# Substitutions in a minibinder against a Kitasatospora ASCH protein

The binder covers a surface of the ASC-1-like (ASCH) protein from Kitasatospora where strands, helices and loops meet. An arginine and a lysine supply positive charge, with aspartates, exposed backbone and small nonpolar patches around them.

Target sequence: MTTDTQPHGRVLADEHLEQSARRSPPGSPGPAGTHDLHLLPAYYALVASGSKTVEVRTASPAKNLIRPGDRIDFRTDHHQPVSCEVIRVARYPDFAALVNAENPAAINPTTDRRGILAALRGIYPPTKEKLGALAIEIALLPERHSDR

Starting 94-residue minibinder: MKIKNKTSEFELKEPGVLTKEDLKKLIEASNPQGDILIEIENKKGKELIIDQIYYDKRTKKVRIVVIDEETKEQMVREGSLEEIAKLLNKILNQ

All structures and changes in binding described here are computed, and none is measured.

At the start, binder loop residues Gln33 and Asp35 lie against target Arg57, while binder Asp35 and Asp51 both pair with target Lys63. Binder Ile49 and Ile67 cover target Pro61. Each mutant is built on the current lead, initially this design, and compared with it.

## Ile49Val + Arg63Ser + Lys72Ile

This mutant is predicted to bind far worse. In the lead, binder Ile49 rests on target Pro61, binder Arg63 forms a salt bridge with target Asp36, and binder Lys72 lies against target Leu65. Shorter side chains may fail to reach these partners, but the mutant has no reliable placement to inspect.

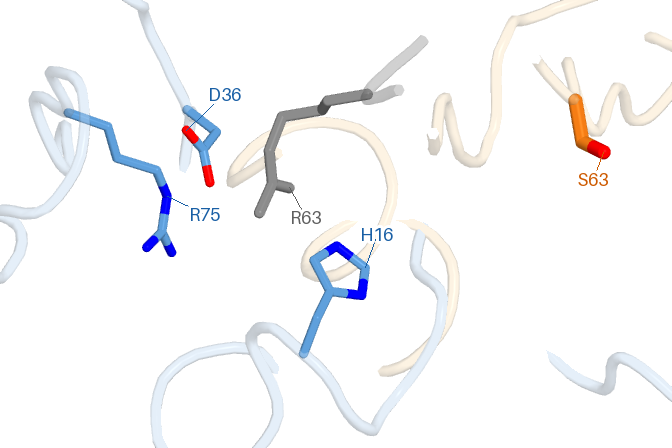
Arg63Ser laid onto the lead's pose, with the old side chain gray, the new one orange, and target His16, Asp36 and Arg75 blue. Throughout, dashed lines are the polar contacts of just the one model drawn; the description keeps to bonds found in a majority of the models.

## Gln33Ile + Asp51Asn + Leu87Lys

Computed binding drops sharply, and no dependable complex emerges. Isoleucine lacks the amide with which binder Gln33 hydrogen bonds to target Glu55 and the Leu40 backbone. Asparagine lacks the charge that pairs binder Asp51 with target Lys63. Either loss could matter, while binder Leu87 has no stable contact to lose.

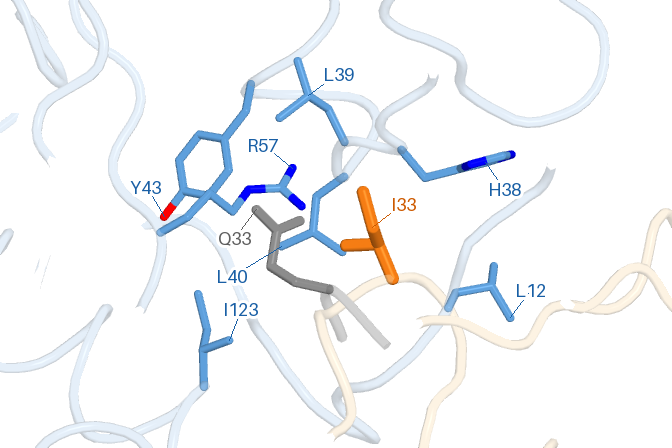
Gln33Ile beside target Leu39, Leu40, Arg57 and Ile123.

## Tyr54Arg + Ile67Glu

The calculation strongly disfavors this pair and leaves its position uncertain. Binder Tyr54 originally lies against target His38 and hydrogen bonds to target Asp77, while binder Ile67 covers target Pro61 and Ala62. Charged replacements probably suit these packing roles poorly.

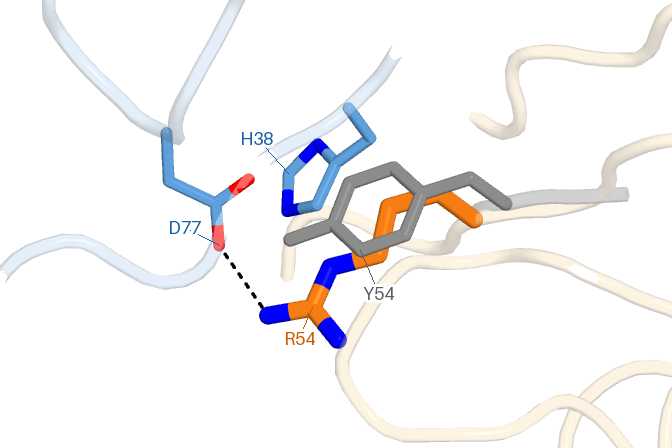
Tyr54Arg with target His38 and Asp77.

## Pro32Met + Arg77Tyr

The result is a poorer predicted binder. Binder Met32 keeps proline's contact with target Leu40, and binder Tyr77 gains one with target Val11. However, the binder shifts and its Gln33 loses the hydrogen bond to target Glu55, which may offset the added packing.

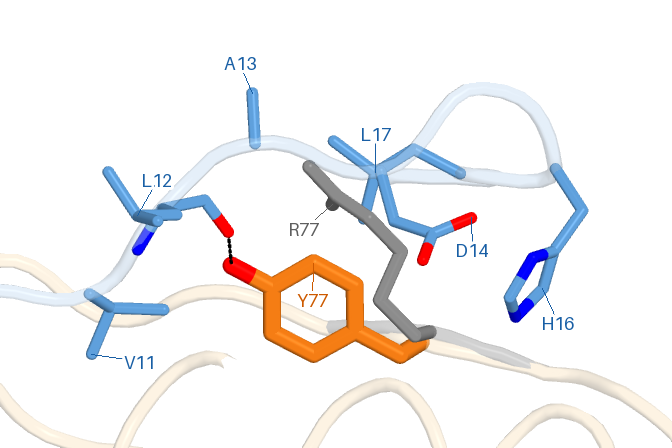
Arg77Tyr near target Val11, Leu12 and Leu17, with the old binder laid onto the new pose.

## Ile49Phe + Arg58Glu + Val76Arg

Predicted binding is much worse, with no convincing docking. Phenylalanine may be too bulky where binder Ile49 meets target Pro61. In the lead, binder Arg58 only grazes target His78 and binder Val76 has no lasting partner, so the contacts leave the cause open.

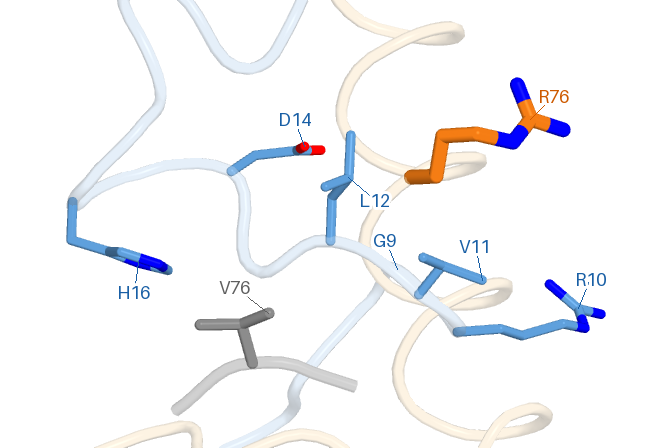
Val76Arg laid onto the lead's pose, near target Arg10, Val11 and Asp14.

## Pro32Val + Gln33Met + Lys72Met

This combination is heavily disfavored by the calculation, which cannot settle on a complex. Methionine approximates the length of binder Gln33 without its hydrogen bonding. The other substitutions alter side chains resting on target Leu40 and Leu65, so blame cannot be assigned to one.

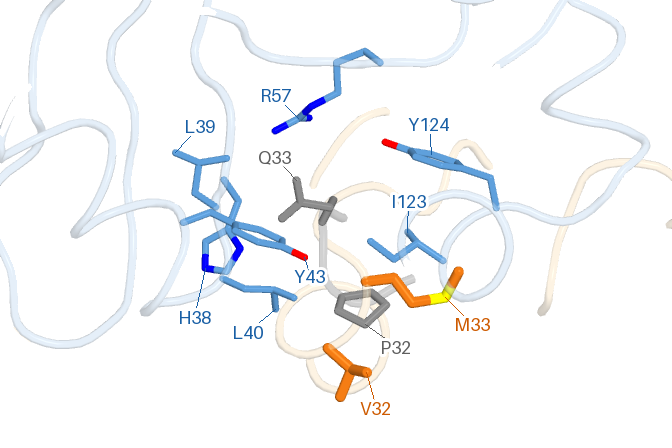
Gln33Met and Pro32Val among target His38, Leu40, Arg57 and Ile123.

## Gln33Trp + Asp35Trp + Gln94Ser

Computed binding falls steeply, and the placement is unreliable. Binder Asp35 normally bridges target Arg57 and Lys63 and hydrogen bonds to target Tyr124. The tryptophans remove that charge and the nearby glutamine amide, and may crowd the loop. Binder Gln94 has no regular target partner.

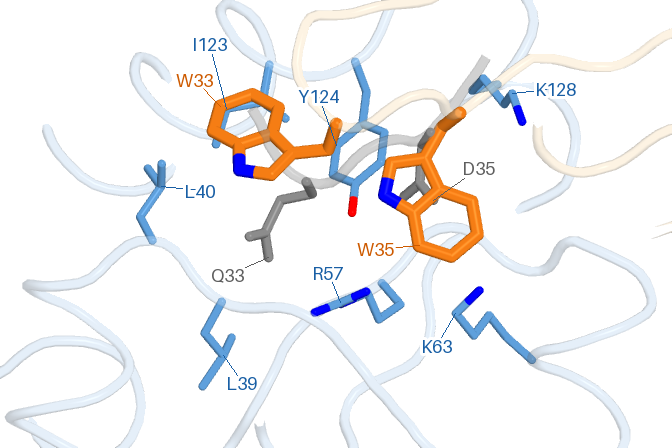
Gln33Trp and Asp35Trp with target Leu40, Arg57, Lys63 and Tyr124.

## Asp35Phe + Glu78His + Leu87Tyr

The mutant is a far poorer predicted binder, without a trustworthy pose. Phenylalanine cannot replace the salt bridges of binder Asp35. That seems the likeliest cause, since in the lead binder Glu78 only brushes target His16 and binder Leu87 makes no consistent contact.

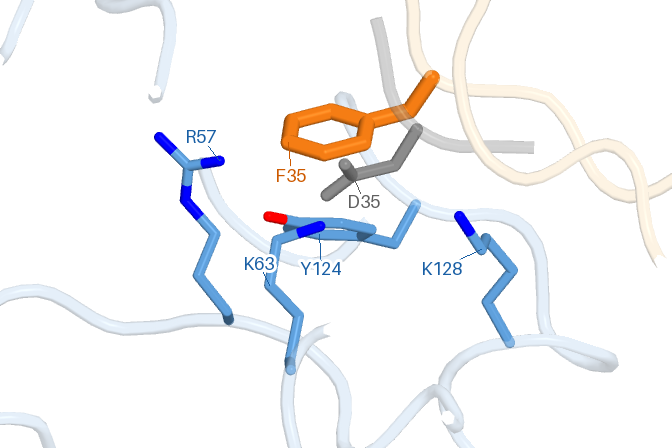
Asp35Phe facing target Arg57, Lys63, Tyr124 and Lys128.

## Gln33Ile + Ile36Arg

The pair is predicted to bind much worse. In a shifted pose, binder Ile33 packs against target Leu40 and Arg57 and gains a backbone hydrogen bond to target His38, but glutamine's hydrogen bonds are gone. Binder Arg36 turns a faint contact with target Lys128 into a backbone hydrogen bond. Elsewhere, binder Asp35 stops packing against target Tyr124 and binder Tyr54 releases target Asp77. The gains apparently do not compensate.

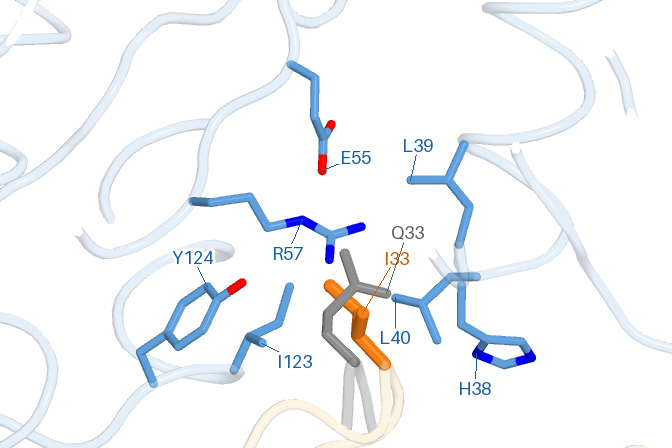
Gln33Ile with target His38, Leu40, Glu55 and Arg57.

## Arg58Glu + Glu73Arg

Computed binding is essentially unchanged, and the starting design remains the lead. Although the pose moves, binder position 58 still only skims target His78, and binder position 73 stays unengaged. Charge reversal is probably tolerated because neither has a close partner.

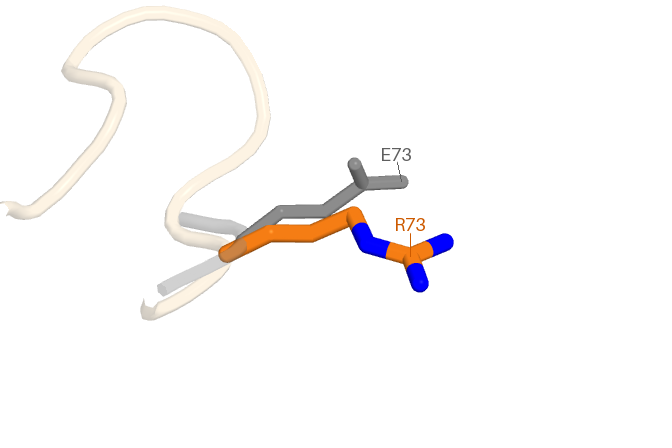
Glu73Arg with the old binder laid onto the new pose and no target residue near enough to draw.

## Asp51Leu + Arg58Ile + Val65Glu

Predicted binding suffers a large drop, and no clear arrangement emerges. Leucine cannot reproduce binder Asp51's hydrogen bond to target Ser60 or its salt bridge to target Lys63. Binder positions 58 and 65 have little contact to lose, although the new charge at 65 could also hurt.

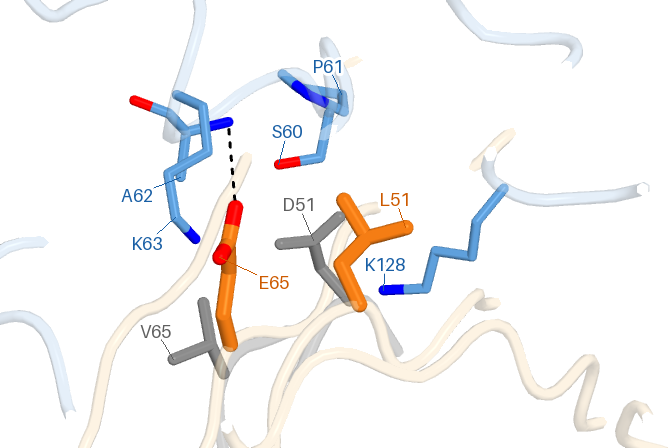
Asp51Leu and Val65Glu near target Ser60, Ala62 and Lys63.

## Gln33Tyr + Asp56Phe + Leu87Arg

The calculation disfavors this mutant. Binder Tyr33 packs broadly, adding target His38 and Tyr124, but loses glutamine's hydrogen bonds. Binder Phe56 removes a like charge near target Asp77, and binder Arg87 finds no partner. As the pose shifts, binder Gln52 loses its bond to the target His38 backbone. Extra packing seems an inadequate substitute for polar pairing here.

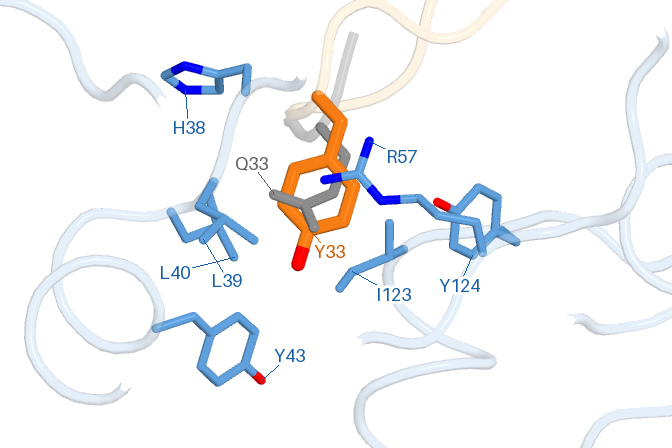
Gln33Tyr among target His38, Leu40, Arg57 and Tyr124.

## Glu78Ala + Glu83Gln

The pair is predicted to bind better and becomes the current lead. Where binder Glu78 hardly reached target His16, alanine packs against target Glu18 and forms a backbone-to-backbone hydrogen bond with it. Binder position 83, previously unengaged, now meets target Glu15 and Leu17. Removing two negative charges plausibly lets this acidic stretch approach, though neither substitution is tested alone.

The pose adjusts: binder Pro32 and Asp51 gain hydrogen bonds to target His38 and Ala62, respectively. Binder Lys57 meets target Asp77 as binder Tyr54 lets go of it, and binder Gln33 leaves target Ile123.

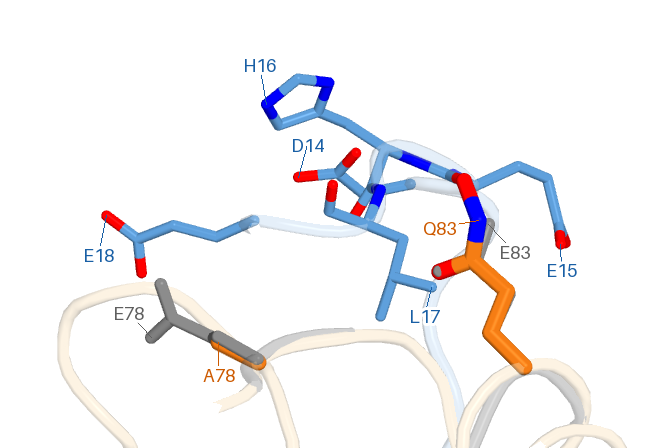
Glu83Gln and Glu78Ala beside target Glu15, Leu17 and Glu18, with the old binder laid onto the new pose.

## Asn31Trp + Ala78Arg

Against the new lead, computed binding goes far down. Binder Trp31 only grazes target Ile123, where asparagine packed. Binder Arg78 loses alanine's contacts with target Glu18, perhaps because a long side chain keeps the backbones apart. The shifted binder gains some contacts elsewhere, but its Pro32 and Asp51 lose their new hydrogen bonds.

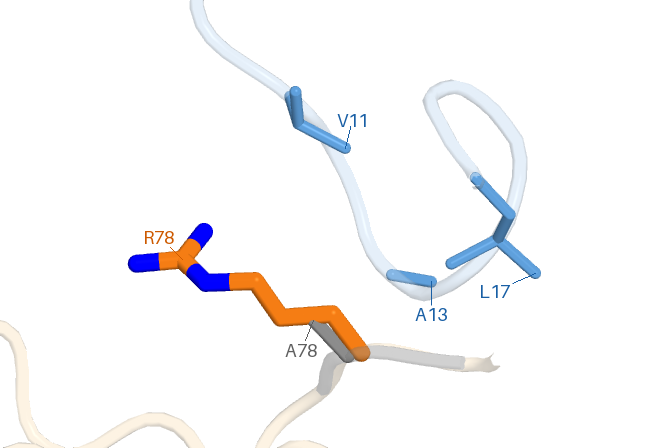
Ala78Arg near target Val11, Ala13 and Leu17, with the old binder laid onto the new pose.

## Lys6Leu + Val65Leu + Met75Ile

This mutant is favored by the calculation, and all three substitutions join the current lead. Binder Leu65 packs against target Ala62, which the shorter valine scarcely reached. Binder Leu6 gains light contact with target Thr127 and Leu131, while binder position 75 remains unengaged. Elsewhere, binder Arg77 settles on target Leu17 and binder Gln52 loses its bond to the target His38 backbone. Better nonpolar filling is a plausible explanation, but the contributions cannot be separated.

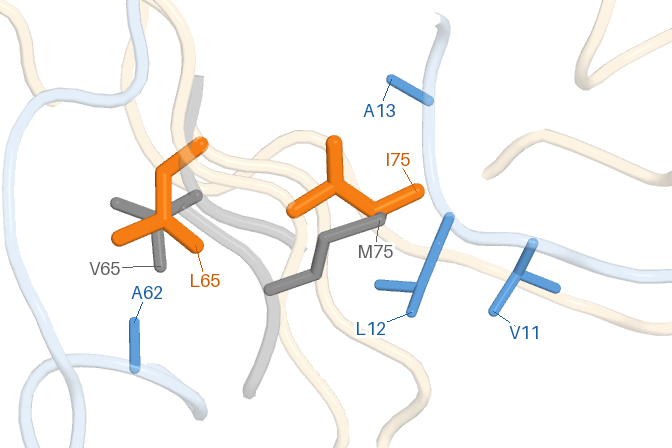
Val65Leu and Met75Ile with target Val11, Leu12, Ala13 and Ala62.

## Tyr54Phe + Ala78Thr + Leu87Phe

These substitutions give a much poorer predicted binder. Binder Phe54 still touches target His38 but lacks the hydroxyl that, in this lead, bonds to target Asp36. Binder Thr78 loses the backbone pairing with target Glu18, and binder Phe87 loses leucine's contact with target Leu17. The pose also moves, breaking the salt bridge from binder Lys57 to target Asp77. Several losses probably add up.

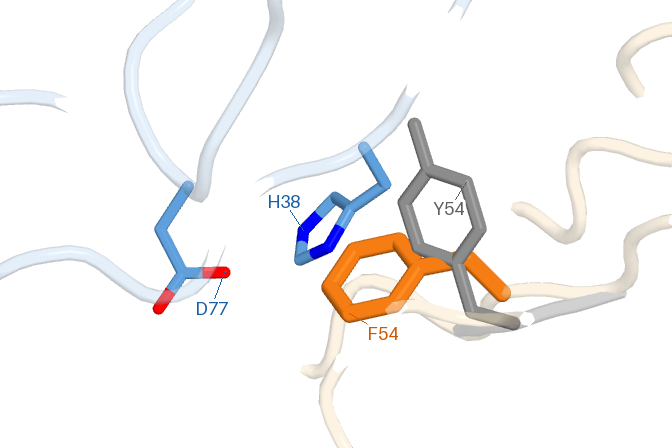
Tyr54Phe with target His38 and Asp77, the old binder laid onto the new pose.

## Leu6Thr + Asp51Ile + Ile75Asn

Modelled binding is far weaker, with no credible placement. Isoleucine cannot supply binder Asp51's polar links to target Ser60, Lys63 and the Ala62 backbone. This is the likeliest cause, since binder Leu6 and Ile75 make little or no target contact.

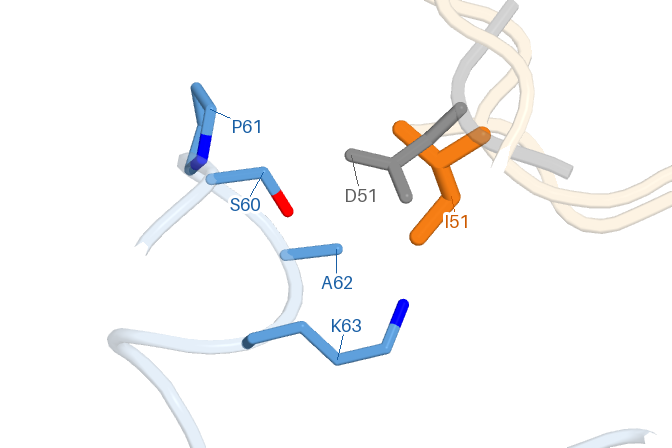
Asp51Ile against target Ser60, Pro61, Ala62 and Lys63.

## Ile75Tyr + Gln94Leu

Computed binding goes down. Both binder positions were unengaged, and now the tyrosine lies on target Leu12 while the leucine brushes target Val11. Binder Gln33 and Gln52 also gain hydrogen bonds to target His38. These added contacts do not explain the decline.

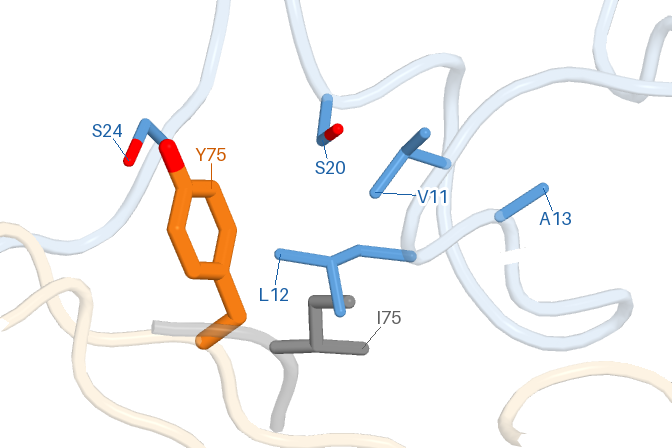
Ile75Tyr near target Val11, Leu12 and Ala13.

## The final design and the target's preferences

The best design carries Lys6Leu + Val65Leu + Met75Ile + Glu78Ala + Glu83Gln and is predicted to bind far better than the start.

Final sequence: MKIKNLTSEFELKEPGVLTKEDLKKLIEASNPQGDILIEIENKKGKELIIDQIYYDKRTKKVRILVIDEETKEQIVRAGSLEQIAKLLNKILNQ

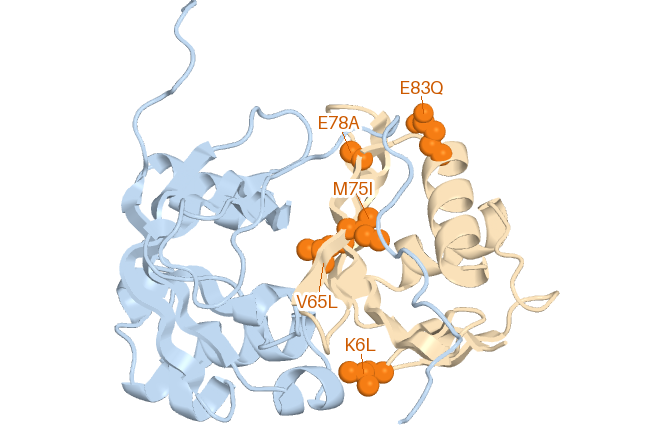
The final complex, with the target pale blue, the binder pale orange and the changed side chains as orange spheres.

The predictions favor a polar center: aspartates at binder positions 35 and 51 to meet target Arg57 and Lys63, and glutamine at binder position 33 to hydrogen bond to the target Leu40 backbone. Every mutant replacing one of these is disfavored, though each carries other substitutions too. Alongside, binder Tyr54 and Arg63 offer a hydroxyl and a positive charge to target Asp36.

Around that center, the predictions favor aliphatic side chains at binder positions 65 and 67, over the target's Pro61 and Ala62 patch. Facing target Leu17 and Glu18, the favored binder has a small alanine at 78, a neutral glutamine at 83 and leucine at 87.

The calculations argue against trading the central polar groups for hydrophobic bulk, placing charge over the nonpolar patch, or enlarging binder Ala78. Mutants that add aromatic contacts with target Val11 or Leu12 are also disfavored, so more contact alone does not ensure better predicted binding.